The target was a DUF2922 domain-containing protein from Staphylococcus.

Target sequence: MSKTLELIFLNAANKPVKLQIPDLTQDVSEESARNAMNTLLETNALNPTAGKPVAVKSAQIIEKETHIIF

Starting nanobody, numbered sequentially like the target: QVQLQESGGGLVQAGGSLRLSCAASGRTSSIAFTGWFRQAPGKEREFVAAISRRPPYTKYVDSVKGRFTISRDNSKNTVYLEMNSLKPEDTAVYYCGAFGIEDISDTTFILRIYWGQGTQVTVSS

Predicted structure:
């Protein structure tokens, strides 16, 4: 089972810009996720061609579990 | 692939100064920001300071503001942490972390985190 933290921002055109943090090994609090997202906005670390992020939208954890049928 | 080499740790008396270095090699162009973190025995690793690549925006944990300065020498691919007015509570292993951001698609990025091996800082009274 693997966990990926996905941080979802909006650009000025209100379109999503996503940052994935794979292989998460510890729990993420709402406070830590919001602080990280605000820091990323302040530093201009994300520069997609469709427009840089300007706002925080959401954060989610994606878990994958594989059940072998045969 | 990013390799980090920390240096500059050691033993110093309270009120003293140290300068830590974090030299990066390999595919360093993907690094968006570099930070210093510390871990005292029995405690979790905590954030100390970070600097972004362009522009060089800095951020500090409150307990070190005014005493610690993070800086960057792009010609040497090296980030420094100047630590002044050191206190016994600054005693910890200091880790350098490099945070690379890579495109997966037009709208999705992935974070890669690279850690150094750590350097011990001990502040005696």
């Amino acid at each position: 089972m693997s966990k990926t933290l996905e941080l979802i921002f909006l650009n000025a055109a209100n379109k999503p810009v996503k940052l994935q943090i794979p292989d998460l090994t510890q729990d993420v609090s709402e406070e830590s996720a919001r602080n990280a997202m605000n820091t990323l906005l302040e530093t201009n670390a994300l520069n997609p061609t469709a427009g840089k992020p300007v706002a925080v939208k959401s954060a989610q954890i994606i878990e994958k579990e594989t059940h072998i049928i045969f | 692939q990013v390799q980090l080499q920390e240096s500059g740790g050691g033993l110093v008396q309270a009120g003293g100064s140290l300068r830590l270095s974090c030299a990066a090699s390999g595919r360093t162009s993907s690094i968006a920001f570099t930070g210093w973190f510390r871990q005292a025995p029995g405690k979790e690793r905590e954030f100390v300071a970070a600097i972004s690549r362009r522009p060089p925006y800095t951020k500090y944990v409150d307990s070190v503001k005014g005493r610690f300065t993070i800086s960057r020498d792009n010609s040497k691919n090296t980030v420094y942490l100047e630590m002044n007015s050191l206190k016994p509570e600054d005693t910890a292993v200091y880790y350098c972390g490099a945070f690379g951001i890579e495109d997966i698609s037009d709208t999705t990025f992935i974070l890669r985190i690279y850690w150094g091996q750590g350097t011990q800082v001990t502040v005696s009274s």

All structures and effects on binding were computed, not measured.

The first trial put F33Y/F109N into the starting nanobody, the initial baseline. F33 in CDR1 had no steady target contact, while F109 in CDR3 packed on target V17, L19, L46 and P48 and made backbone hydrogen bonds to K18 and Q20. The call for F33Y/F109N was that predicted binding fell sharply. No reliable pose emerged. A small polar asparagine probably could not replace a ring on that hydrophobic patch, though F33Y may have contributed.

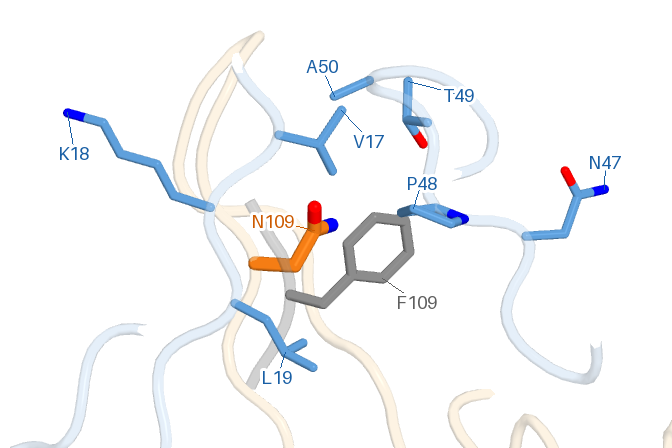
F109N, with the old side chain gray, the new one orange, and target residues including V17, L19 and P48 blue. Only one of the repeated predictions is pictured each time, with dashes for its possible hydrogen bonds; some don't hold up in repeat predictions, and the text doesn't count them.

Next came Y57I/T107D. Y57 in CDR2 lay against the target helix at E42 and T43, and T107 in CDR3 bonded backbone to backbone with target K18. The predicted effect was strongly favorable, and this design became the baseline. I57 kept the E42 contact and D107 the backbone bond. Binder R54 gained a backbone bond to target N44, while binder K59 and I101 reached target T39 and L19, respectively. A negative charge near K18 may have helped, but no salt bridge appeared, and neither mutation was tested alone.

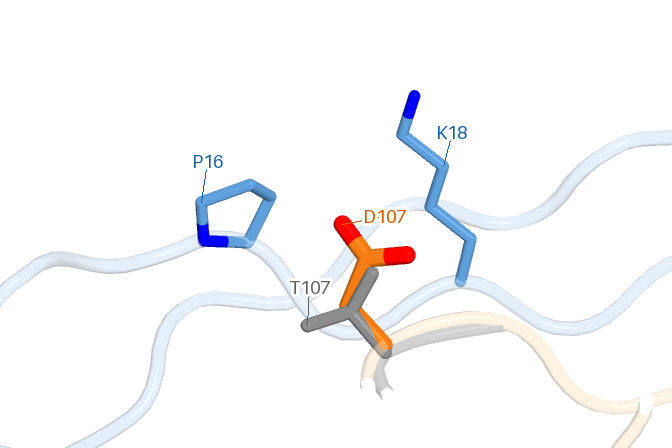
T107D beside target P16 and K18.

K59G/T108E changed a CDR2 lysine resting on target T39 and a CDR3 threonine touching target K18 and Q20. With K59G/T108E, modelled binding weakened, so the baseline stayed. G59 made no steady contact, and E108 touched only K18, without a salt bridge. Losing the packing on T39 and Q20 presumably outweighed small gains elsewhere.

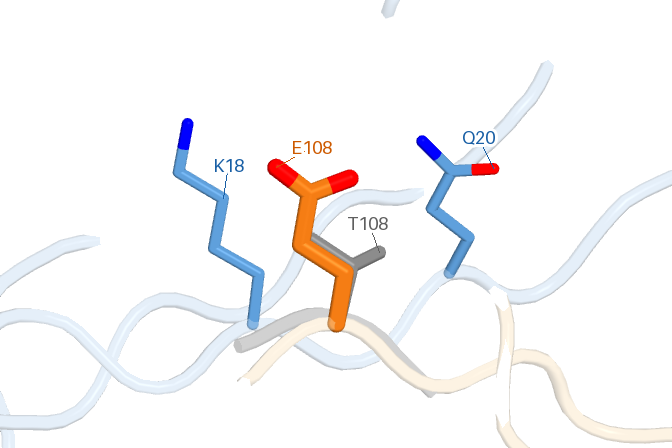
T108E with target K18 and Q20.

In P55G/D107F, the CDR2 proline had packed on target T43, and the aspartate had held the backbone bond to target K18. The model suggested that the pair left affinity lower than before. F107 kept that bond and reached target A50, but G55 lost its contact and binder R54 let go of target N44. Swapping rigid proline for flexible glycine may have loosened CDR2.

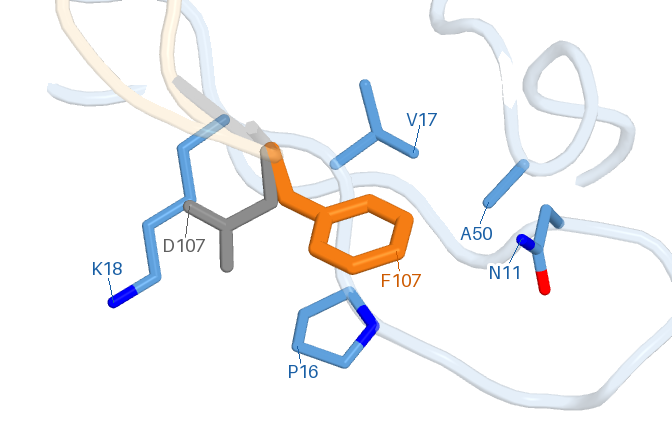
D107F among target P16, V17, K18 and A50.

I57V/L111A shortened two side chains. I57 had touched target E42, and L111 in CDR3 had packed on target I21 while bonding to the Q20 backbone. Introduced into the baseline, the mutations produced a predicted loss in binding. V57 touched T43 instead, A111 kept its partners, and binder R54 lost its bond to target N44. Alanine probably buried less hydrophobic surface than leucine.

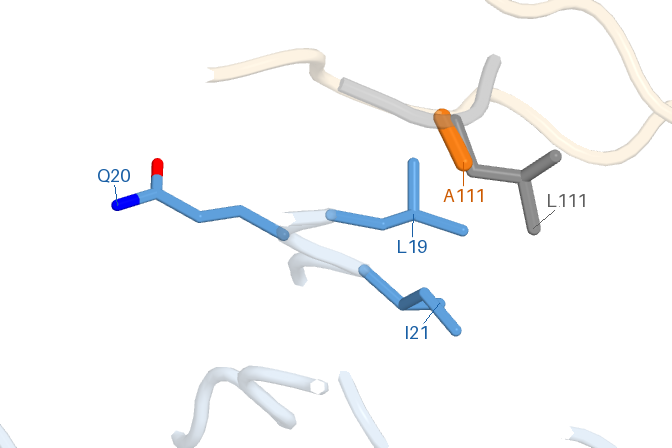
L111A with target L19, Q20 and I21.

P55L/L111V revisited the proline on target T43 and the leucine on target Q20 and I21. Carrying these mutations, the modelled complex appeared less stable than the baseline. L55 added target N44 and V111 added target L19, but binder R54 lost its N44 bond and binder I101 left L19. The new contacts seemed to come at the expense of existing ones.

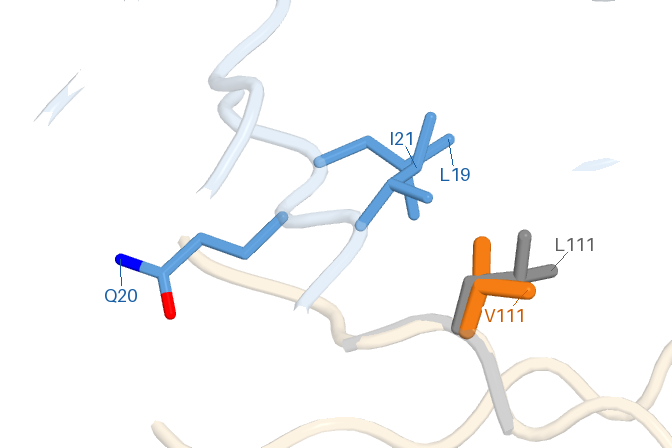
L111V near target L19, Q20 and I21.

D107T/I110Y restored the original threonine at the backbone bond to target K18 and replaced a CDR3 isoleucine lying across target Q20 and P22. The prediction for this pair was that binding went down. T107 kept the backbone bond, Y110 touched only P22, and the bond from binder R54 to target N44 disappeared. Either the lost charge or a poorer fit of the ring could have been responsible.

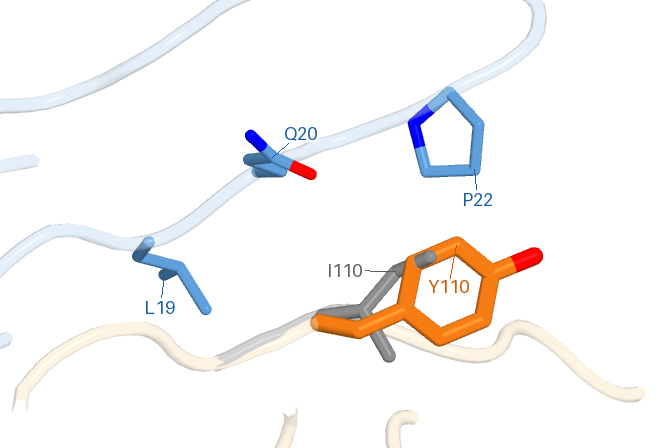
I110Y with target L19, Q20 and P22.

R54G/I101A altered the CDR2 residue bonded to the backbone of target N44 and the CDR3 residue packed on target L19 and L46. The computed effect on binding was unfavorable. Neither G54 nor A101 held a steady contact, and binder I57 and K59 slipped off the target helix. Binder D103 gained hydrogen bonds to target T49, which apparently did not make up for the lost packing.

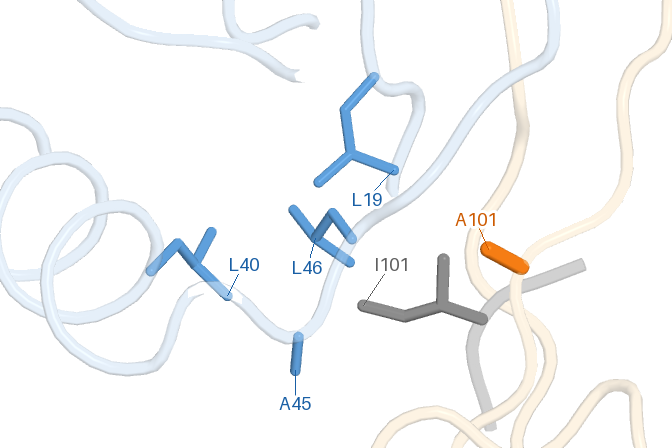
I101A with target L19, L40, A45 and L46.

D107E/L111I made conservative swaps at the residues that paired with the target backbone at K18 and Q20, the leucine also touching I21. With D107E/L111I, predicted binding weakened. E107 formed a salt bridge with K18 and I111 reached target L19, while binder I101 lost L19. The contacts did not readily explain the result, although exposed salt bridges often add little and isoleucine branches closer to the backbone than leucine.

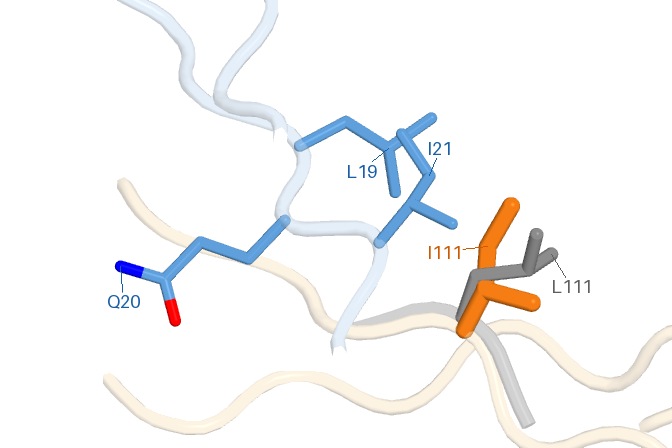
L111I beside target L19, Q20 and I21.

The following trial was K59N/F109Y. K59 had rested on target T39, and F109 had packed on target V17, L46 and P48 while bonding to the K18 and Q20 backbone. The model suggested that these mutations left affinity far higher than before, and they were carried forward into a new baseline.

The pose shifted. N59 hydrogen-bonded to the backbone of target E42 and packed on T43 and N44. Y109 kept its strand pairing, packed on target V17, L19, P48 and A50, and hydrogen-bonded to the backbone of T49 and A50. Binder F33 now reached target A45 and L46, and framework F37 reached T39, while binder R54 and I57 lost their contacts. Tyrosine plausibly preserved the ring's packing while its hydroxyl anchored the target loop, but the credit could not be divided between the mutations.

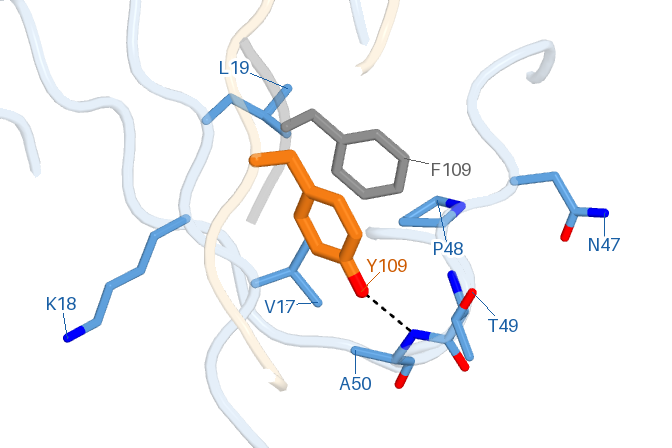
F109Y with target V17, L19, P48, T49 and A50.

S52T/D103R involved a CDR2 serine with no steady contact and a CDR3 aspartate that only grazed target T49. Introduced into the new baseline, the pair produced a loss in computed binding. T52 packed on target T43 and R103 remained peripheral, but the pose moved and binder F33 came away from target T43, A45 and L46. The added methyl at position 52 may have nudged the helix away from that ring.

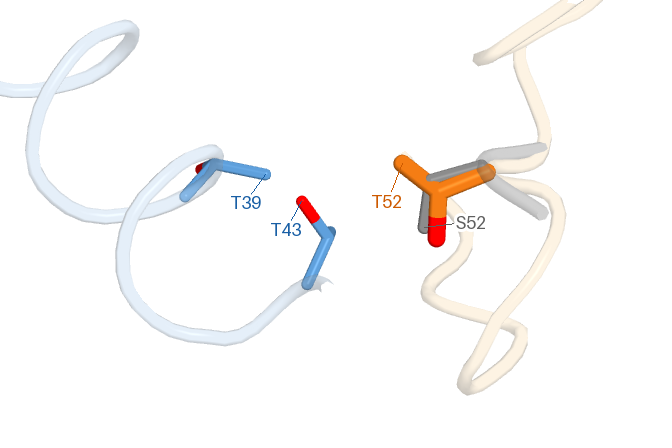
S52T near target T39 and T43, with the old binder laid onto the new pose.

F33I/I113M replaced the ring on target T43, A45 and L46, along with a CDR3 isoleucine that just brushed target I21. Carrying F33I/I113M, the predicted complex appeared much less stable than the baseline. M113 stayed marginal, I33 had no steady contact, and in the shifted pose binder F37 left target T39 and T43. Isoleucine probably lacked the reach and flat face that had supported this packing.

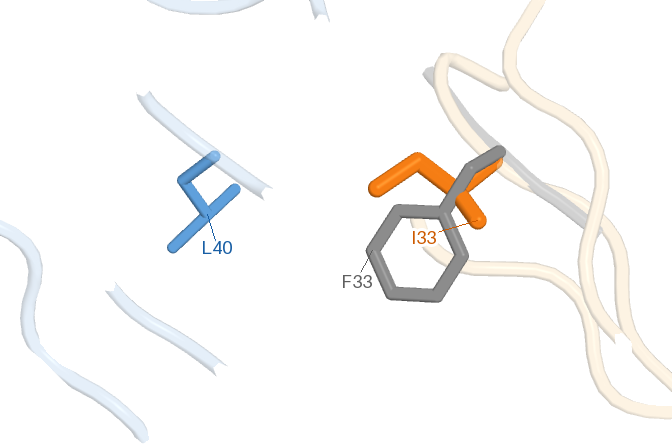
F33I near target L40, with the old binder laid onto the new pose.

F33M/I101E changed two residues that shared target L46, with F33 also covering T43 and A45. The call here was that predicted binding dropped steeply. The complex could not be placed with confidence. A charge against L46 would be expected to be costly, and flexible methionine may have been a poor substitute for the ring.

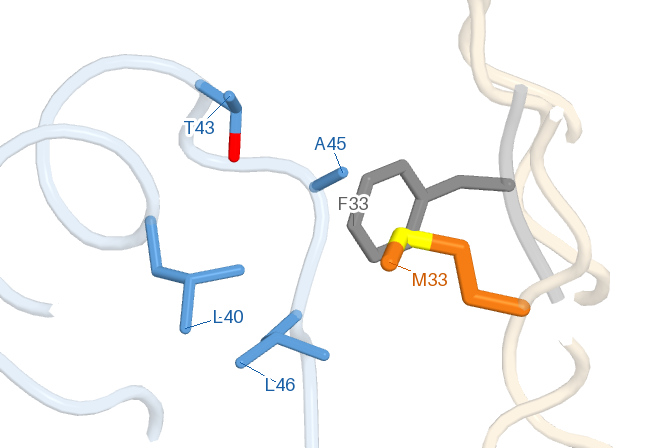
F33M with target L40, T43, A45 and L46.

In D103W/L111S, the aspartate had scarcely met target T49, whereas the leucine had packed on target L19, I21 and L40 and bonded to the Q20 backbone. The modelled effect was strongly unfavorable. W103 found no steady partner, and S111 kept only the backbone bond. The pose changed, taking binder F33 off target A45 and L46. Serine likely left the hydrophobic site between the target's strand and helix unfilled.

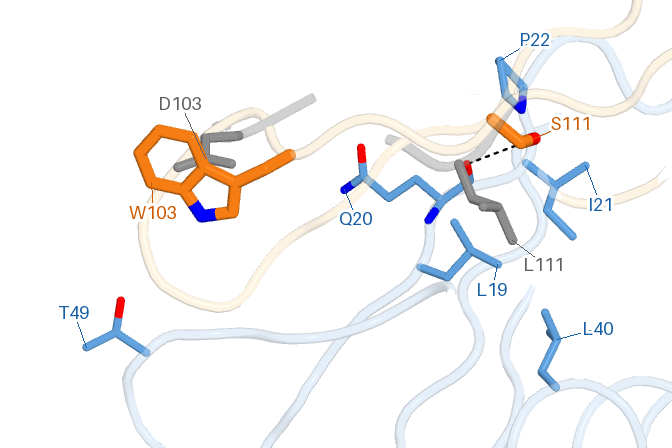
L111S and D103W with target L19, I21, L40 and T49.

N59E/D107W changed the asparagine bound to target E42, T43 and N44 and the aspartate paired with target K18. With N59E/D107W, computed binding weakened greatly. W107 kept the backbone bond and spread over target K15, P16, V17 and A50, but E59 lost contact and the pose shifted, pulling binder F33 from its site. Glutamate cannot donate a hydrogen bond as asparagine does, and target E42 may also have repelled it.

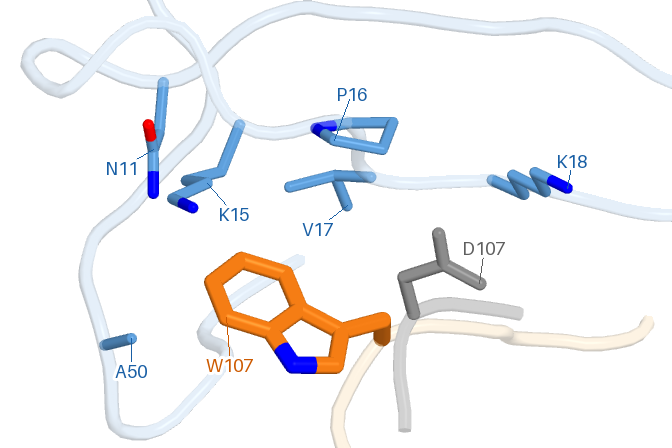
D107W with target K15, P16, V17, K18 and A50.

D107F/Y109R replaced the aspartate at target K18 and the tyrosine that paired with the target strand, packed on V17, L19, P48 and A50, and bonded to the loop backbone. The model suggested that affinity ended up far lower than before. No dependable pose was found. Arginine probably suited the hydrophobic patch poorly, as asparagine seemed to earlier, although D107F could have added to the loss.

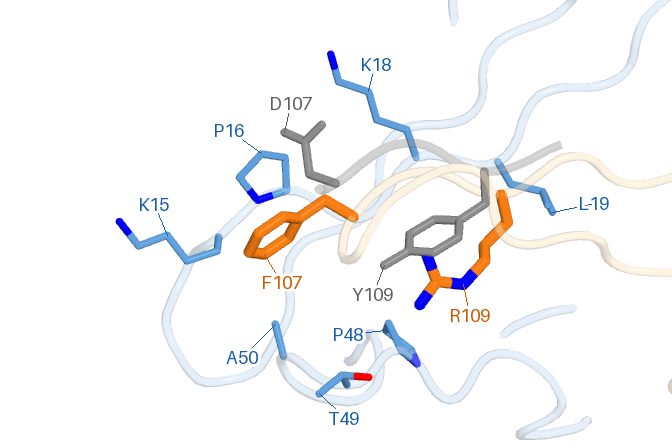
Y109R and D107F with target K18, L19, P48, T49 and A50.

The best design overall carried Y57I/K59N/T107D/F109Y. It had a confidently modelled interface and was predicted to bind far better than the start.

Final sequence: QVQLQESGGGLVQAGGSLRLSCAASGRTSSIAFTGWFRQAPGKEREFVAAISRRPPITNYVDSVKGRFTISRDNSKNTVYLEMNSLKPEDTAVYYCGAFGIEDISDDTYILRIYWGQGTQVTVSS

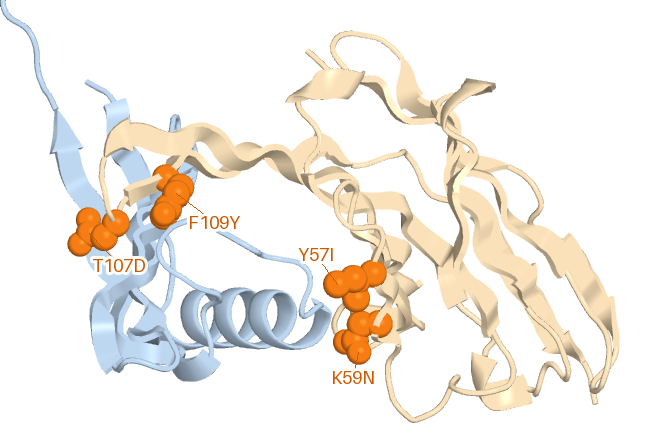
The final complex, with the target pale blue, the binder pale orange, and side chains that differ from the start as orange spheres.

The predictions favored a binder whose CDR3 paired with the target strand at K18 and Q20, through the backbone of positions 107, 109 and 111. Position 109 did best with an aromatic ring over target V17, L19 and P48, especially a tyrosine that could bond to the T49 and A50 backbone. Position 111 did best with leucine against target L19, I21 and L40. Aspartate was favored at 107, though always tested alongside another change.

On the target's helix and adjoining loop, the predictions favored binder F33 and I101 around L46, framework F37 on T39 and T43, and a neutral hydrogen-bond donor, asparagine, at 59. They argued against small polar or charged side chains at 101, 109 and 111, against replacing F33, and against glycine in CDR2, with the caution that every mutation came with a partner. Extra contacts at the rim did not improve predicted binding when these central ones were lost.